# Side-chain changes in a helical minibinder for an ArnR1-like protein

The starting design was a 65-residue minibinder that rested two helices against an archaeal ArnR1-like winged helix-turn-helix domain-containing protein. All structures and binding outcomes here came from computation, and none was measured.

Target sequence: MEKARNNRKGVVYNTKILKMGWRTRRQIIIEILRILNREKRGLRITRLMRKVGVNFLMLKPYLKELISLELVEKRPYREAYRLFITSKGQEVNHHFFITDSIEREFGLILYK

Starting binder sequence: MEEIIEEIEEYLEDIRMFVKQLREHIKENGTDDKEAISEYIENISGSYRSVEELLEELKKAIENA

Computed backbone of the complex, before any changes:
């Protein structure tokens, strides 16, 4: 990571606090969709837990919401399931990608 | 047959992960949250039954070889 010249001042620490794991609900949802979009064959929940860096009980409410919004679906497999992004979820993920690309193109620095 | 064995290994890894998380949950929170513990047990049980199903498939694959 490139260090800003003011890294040791309060402005940089506000940015680092956000990066150092105070991920917002929105950021976690975006991360889940991005991961599932790359995994076209579906993903076991344990793999998703590892990639997002959260345990089962933390991940559960996010998955419940995403499934109710029809952005993610469970498909049965044996006595368990795999998680898939839906077509609607792919559209949402694409919008996040476009927004990020526009921000980079115009050099916008956005704090979240 | 190799795919069956690989899948067995994957479910065994899942069991190990859920057991680890259950242990950490109890260490941090005790046993008062019975629902959380039950959900970990359900995930472990589902993975275990998947291994049983895969072993039966492996047995059939050997019989047909």
């Amino acid at each position: 990571m490139e260090k800003a010249r003011n890294n040791r001042k309060g402005v940089v620490y506000n940015t680092k606090i956000l990066k150092m794991g105070w991920r917002t609900r929105r950021q976690i949802i975006i991360e889940i969709l991005r991961i599932l979009n790359r995994e076209k064959r579906g993903l076991r929940i344990t793999r998703l837990m590892r990639k997002v860096g959260v345990n089962f009980l933390m991940l559960k409410p996010y998955l419940k919401e995403l499934i109710s919004l029809e952005l993610v679906e469970k498909r049965p497999y044996r006595e368990a399931y795999r998680l898939f992004i839906t077509s609607k979820g792919q559209e949402v993920n694409h919008h996040f990608f476009i927004t990020d690309s526009i921000e980079r193109e115009f050099g916008l620095i956005l704090y979240k | 047959m190799e795919e069956i064995i690989e899948e067995i290994e994957e479910y065994l890894e899942d069991i190990r992960m859920f057991v680890k998380q259950l242990r950490e949950h109890i260490k941090e929170n005790g046993t008062d949250d019975k629902e959380a513990i039950s959900e970990y047990i359900e995930n472990i049980s589902g993975s275990y039954r998947s291994v049983e199903e895969l072993l039966e498939e492996l047995k059939k694959a050997i019989e047909n070889a």

The binder's first helix ran past target Arg44, Thr46, Met49 and Asn55. Its second helix met target Phe56, Leu57 and Lys60 at one end, and the loop carrying target Arg78 and Glu79 at the other. Each variant was made from, and compared with, the parent sequence, meaning the best design up to that point.

## Contacts along both helices

The first variant combined binder Glu10 to Tyr with Leu54 to Trp. Glu10 had formed a salt bridge with target Arg44, and Leu54 had packed against target Arg78. Introducing the pair decreased predicted affinity, and no reliable bound structure emerged. Either the lost charge or the added bulk could have been responsible.

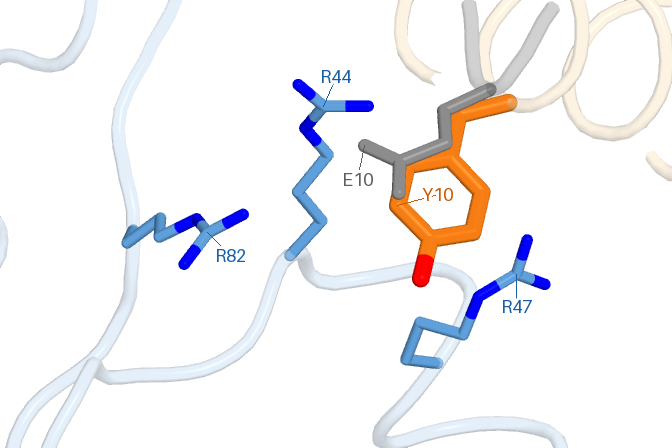
Binder Glu10 to Tyr near target Arg44, Arg47 and Arg82, with the old side chain gray, the new one orange and target residues blue. The close-ups each come from a single predicted structure, whose polar contacts are dashed; the text goes by what most predictions agree on, which may be fewer bonds.

Next came binder Phe18 to Thr with Glu53 to Leu. Phe18 had lain against target Thr46, Met49 and Phe56. Glu53 had paired with target Arg78, though near the like charge of target Glu79. These changes pushed predicted binding sharply downward and left the pose uncertain. Losing an aromatic contact and a salt bridge together probably cost too much, but their shares could not be separated.

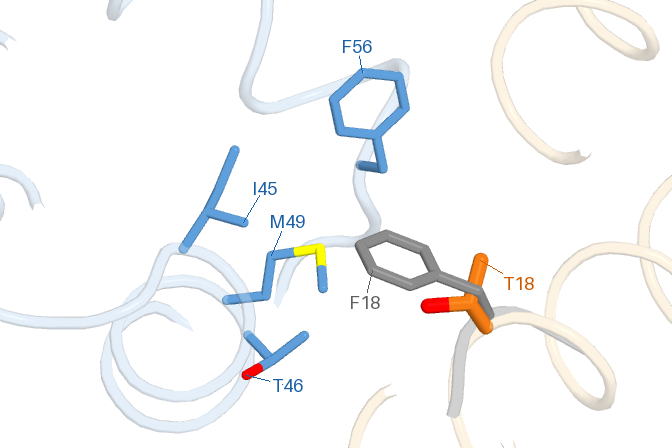
Binder Phe18 to Thr, overlaid on the parent's pose, with target Ile45, Thr46, Met49 and Phe56.

Binder Glu39, which packed against target Phe56 and formed a salt bridge with target Lys60, was changed to Tyr. Incorporating the ring greatly reduced predicted affinity, with no dependable placement of the binder. The lysine likely needed a negative partner, which tyrosine could not supply.

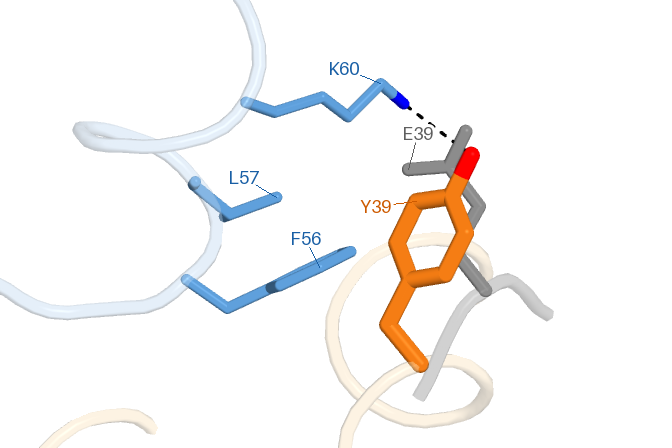
Binder Glu39 to Tyr beside target Phe56, Leu57 and Lys60.

Binder Asn43 to Thr was paired with Leu54 to Met. Asn43 had only grazed target Phe56, while Leu54 rested on target Arg78. Introducing both lowered predicted affinity. The changes were chemically mild, and without a trustworthy pose the cause stayed unclear.

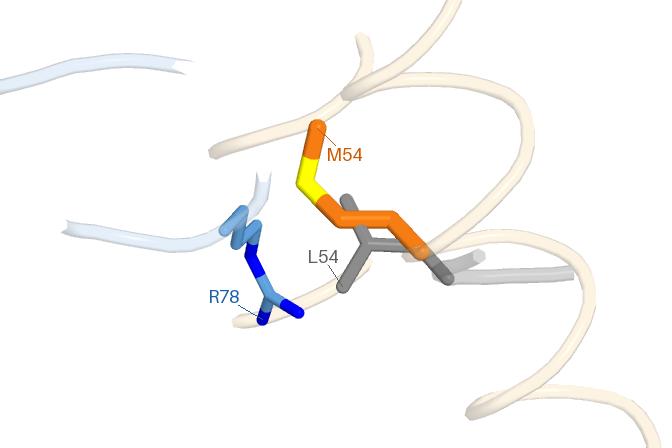
Binder Leu54 to Met beside target Arg78.

## Around target Phe56 and Leu57

Binder Tyr40, whose ring lay on target Phe56 and Leu57, was changed to Arg. Modelled binding fell steeply, and no convincing complex formed. A flexible cation was probably a poor cover for this hydrophobic patch, especially with target Lys60 nearby.

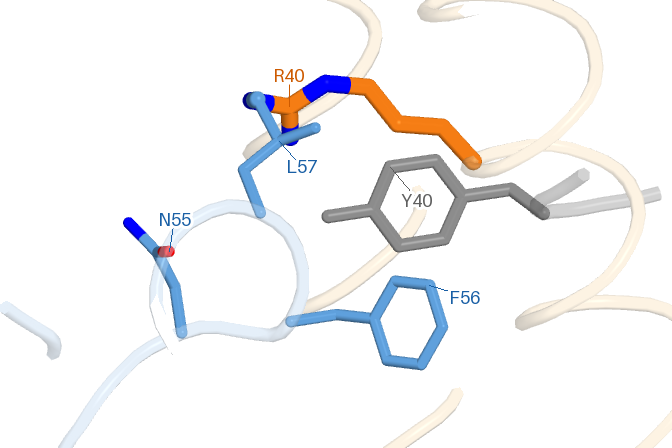
Binder Tyr40 to Arg with target Asn55, Phe56 and Leu57.

Binder Glu39 to Ile put a branched hydrocarbon in place of the acid that met target Phe56 and Lys60. Incorporating it greatly reduced predicted affinity and left the binding mode unresolved. As with tyrosine, a nonpolar surface apparently could not make up for the salt bridge.

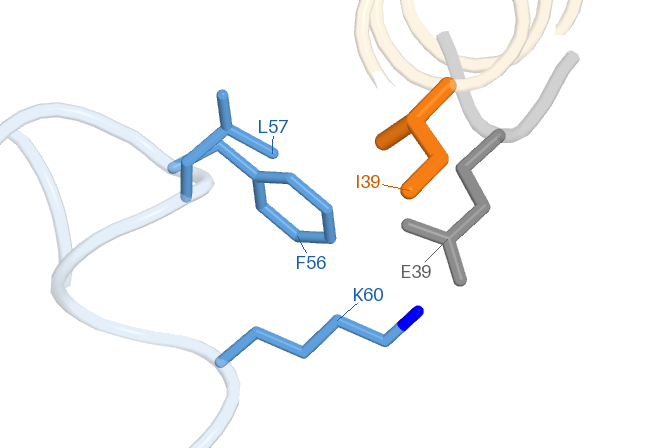
Binder Glu39 to Ile beside target Phe56, Leu57 and Lys60.

Binder His25, in faint contact with target Leu57, was changed to Phe. Introducing this change left predicted affinity essentially unchanged, and the parent sequence was kept. The new ring did pack on the leucine, but the contact may have been too peripheral to matter.

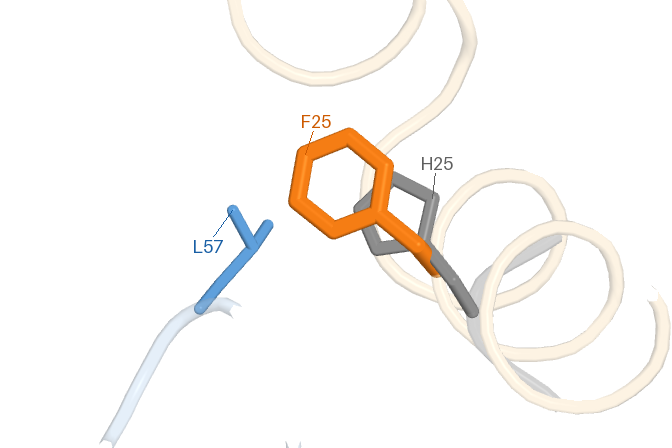
Binder His25 to Phe next to target Leu57.

## Polar contacts and their neighbors

Binder Asp14 to Tyr altered a residue that formed a salt bridge with target Arg44 and a hydrogen bond with target Thr46. The change drove predicted binding far downward, and the binder could not be placed reliably. A small carboxylate seemed suited to serving both partners, whereas tyrosine was uncharged and much larger.

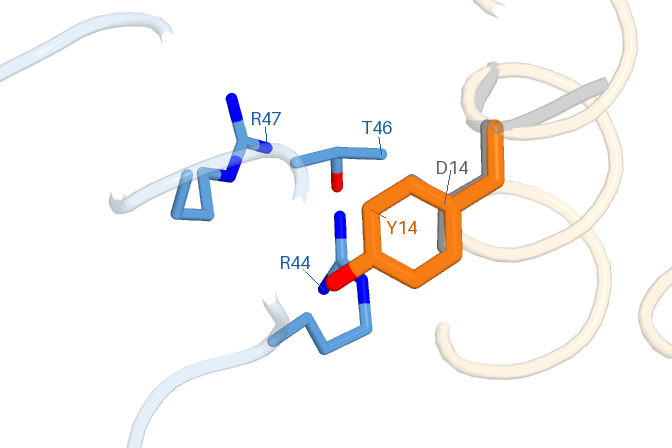
Binder Asp14 to Tyr, overlaid on the parent's pose, with target Arg44, Thr46 and Arg47.

Binder Tyr40 to Trp was combined with Arg49 to Lys. Tyr40 had covered target Phe56 and Leu57, and Arg49 had paired with target Glu79. Incorporating both reduced predicted affinity. Trp40 kept the tyrosine's partners, but Lys49 touched the glutamate without a salt bridge, and binder Ala36 lost contact with target Leu57. Either the larger ring or the missing ion pair might explain the decline.

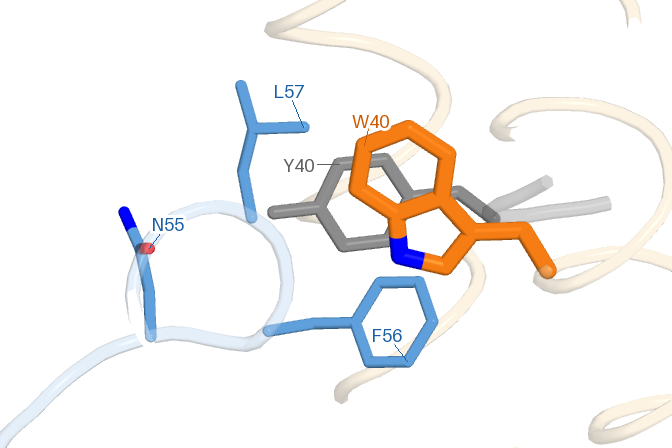
Binder Tyr40 to Trp with target Asn55, Phe56 and Leu57.

Binder Leu54, packed against target Arg78, was changed alone to Gln. Introducing the amide decreased predicted affinity. Gln54 scarcely reached the arginine, and binder Glu53 and Asp-free helix-end partner Glu57 both lost their salt bridges to it. Binder Glu7 gained a salt bridge to target Arg44 but stopped packing on target Tyr77. Leucine may have held the arginine's long side chain where the acids could reach it.

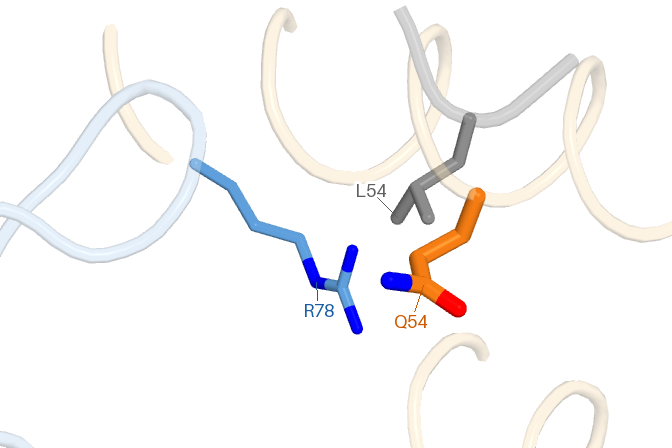
Binder Leu54 to Gln beside target Arg78.

Binder Glu13 to Arg and Glu57 to Lys reversed two charges. Glu13 had paired with target Arg47 and Arg50, and Glu57 with target Arg78. Together they moved predicted binding downward, leaving no credible pose. Repulsion from the arginines was a likely cause, though neither reversal was tested alone.

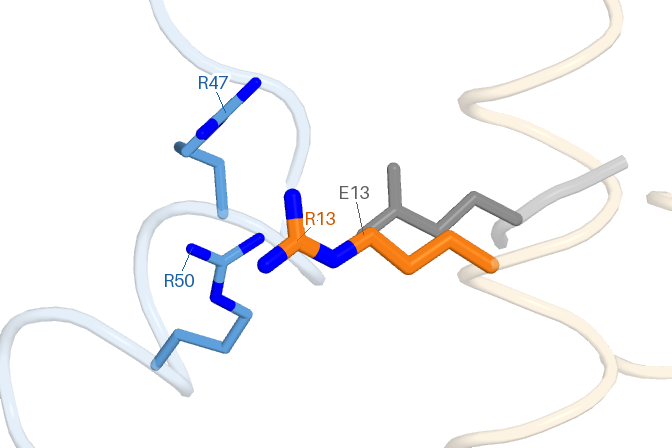
Binder Glu13 to Arg facing target Arg47 and Arg50.

## The loops at target Asn55 and Arg78

Binder Gln21 packed on target Asn55 and hydrogen-bonded to the backbone of target Phe56. It was changed to Asn. Incorporating the shorter amide reduced predicted affinity. Asn21 only brushed target Met49, Asn55 and Phe56, apparently lacking the reach for the hydrogen bond.

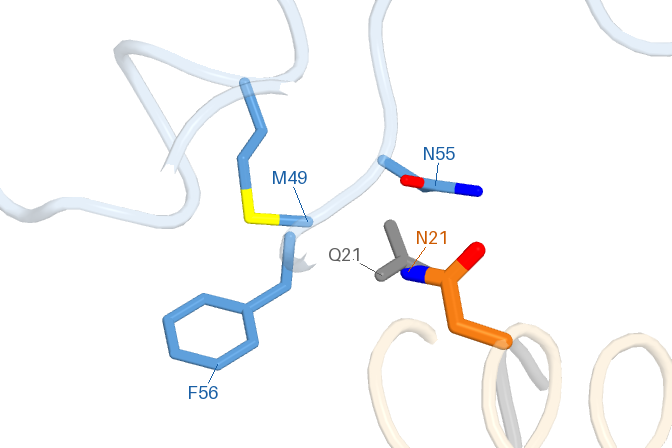
Binder Gln21 to Asn near target Met49, Asn55 and Phe56.

Binder Ser50, which lightly touched target Arg78, Glu79 and Ala80, was changed to Thr. Introducing it increased predicted affinity, and this variant became the parent sequence. Thr50 packed on the arginine, while binder Tyr11 gained contact with target Tyr77 and binder Glu7 stopped packing on target Arg78. The added methyl group probably filled space against the loop.

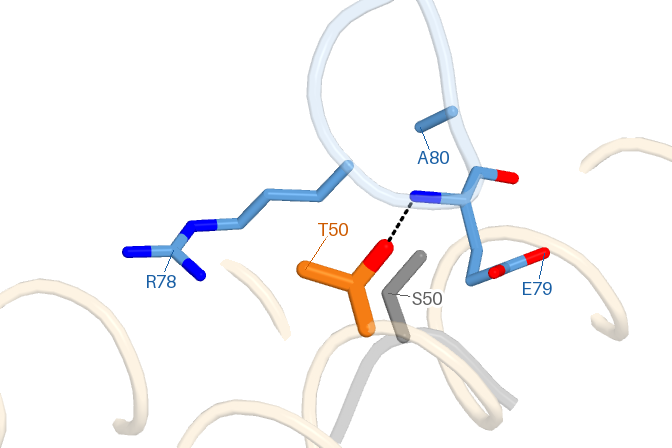
Binder Ser50 to Thr against target Arg78, Glu79 and Ala80.

Binder Tyr11 to His was tried with Leu54 to Ile. Tyr11 now lay against target Arg44 and Tyr77, and Leu54 against target Arg78. The pair sent predicted binding sharply downward. Ile54 still packed on its arginine, whereas His11 left the tyrosine and hardly met target Arg44. This suggested that the smaller ring was costly, although isoleucine may have contributed.

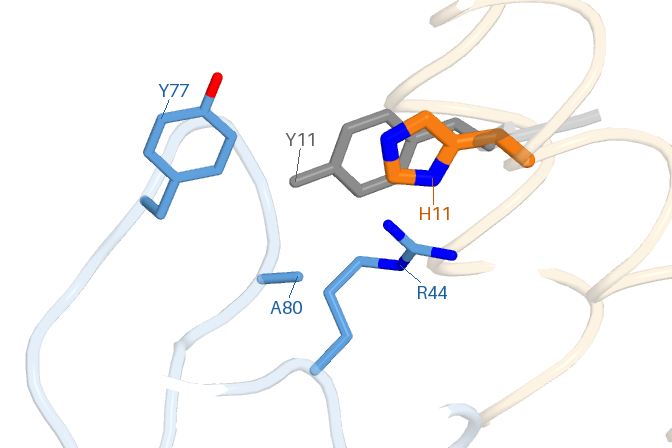
Binder Tyr11 to His with target Arg44, Tyr77 and Ala80.

Binder Gln21 to Glu changed the charge, but not the length, of the residue meeting target Asn55 and the Phe56 backbone. Incorporating it boosted predicted affinity, and the change was carried forward with Thr50. The contacts stayed the same, so they did not explain the gain. A carboxylate may have accepted the backbone hydrogen bond more strongly, or suited this basic target surface.

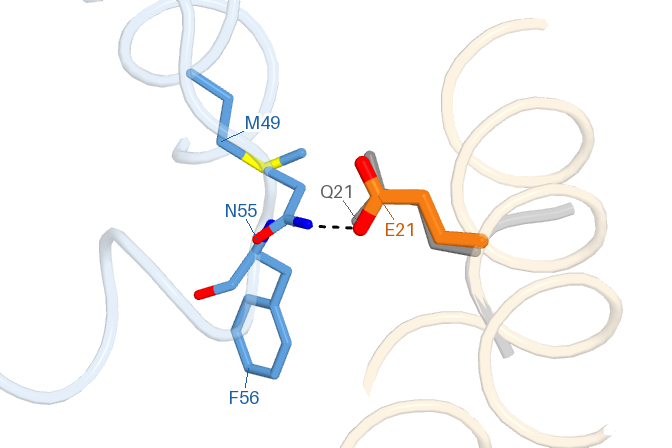
Binder Gln21 to Glu near target Met49, Asn55 and Phe56.

Binder Glu39 to Asp and Glu57 to Asp shortened the acids paired with target Lys60 and Arg78, respectively. Introducing both increased predicted affinity, and both were kept. The salt bridges survived, and Asp39 still packed on target Phe56. Binder Glu35 gained a salt bridge to target Lys60, and binder Asn43 a hydrogen bond to target Tyr81. The shorter acids perhaps let the helix settle differently, but neither could be credited alone.

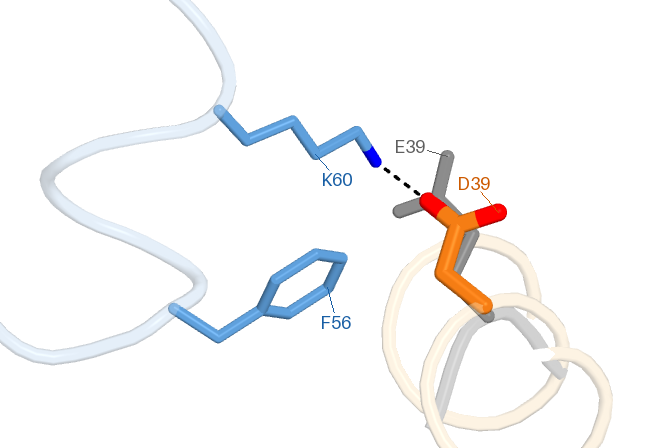
Binder Glu39 to Asp beside target Phe56 and Lys60.

## The interface as a whole

The best design carried Gln21 to Glu, Glu39 to Asp, Ser50 to Thr and Glu57 to Asp. It was predicted to bind far better than the starting design, with a confidently modelled interface.

Final binder sequence: MEEIIEEIEEYLEDIRMFVKELREHIKENGTDDKEAISDYIENISGSYRTVEELLEDLKKAIENA

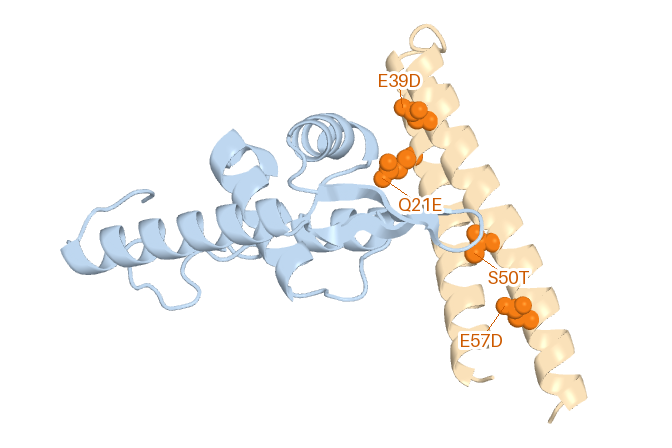
The final complex, with the target pale blue, the binder pale orange and side chains that differ from the start as orange spheres.

The predictions favored acids facing this target's basic residues: binder Asp14 at target Arg44 and Thr46, and an acid at binder position 39 for target Lys60. At binder position 21, they preferred glutamate, long enough to reach the target Phe56 backbone. Packing favored binder Tyr40 on target Phe56 and Leu57, with binder Thr50 and Leu54 against target Arg78.

With less certainty, because these positions changed only in pairs, the predictions supported keeping binder Tyr11 and Phe18 aromatic, Arg49 opposite target Glu79, and acids at binder positions 10, 13, 53 and 57. They argued against trading salt bridges for hydrophobic bulk, placing positive charges near the target's basic residues, shortening binder position 21, or putting a polar amide at binder position 54.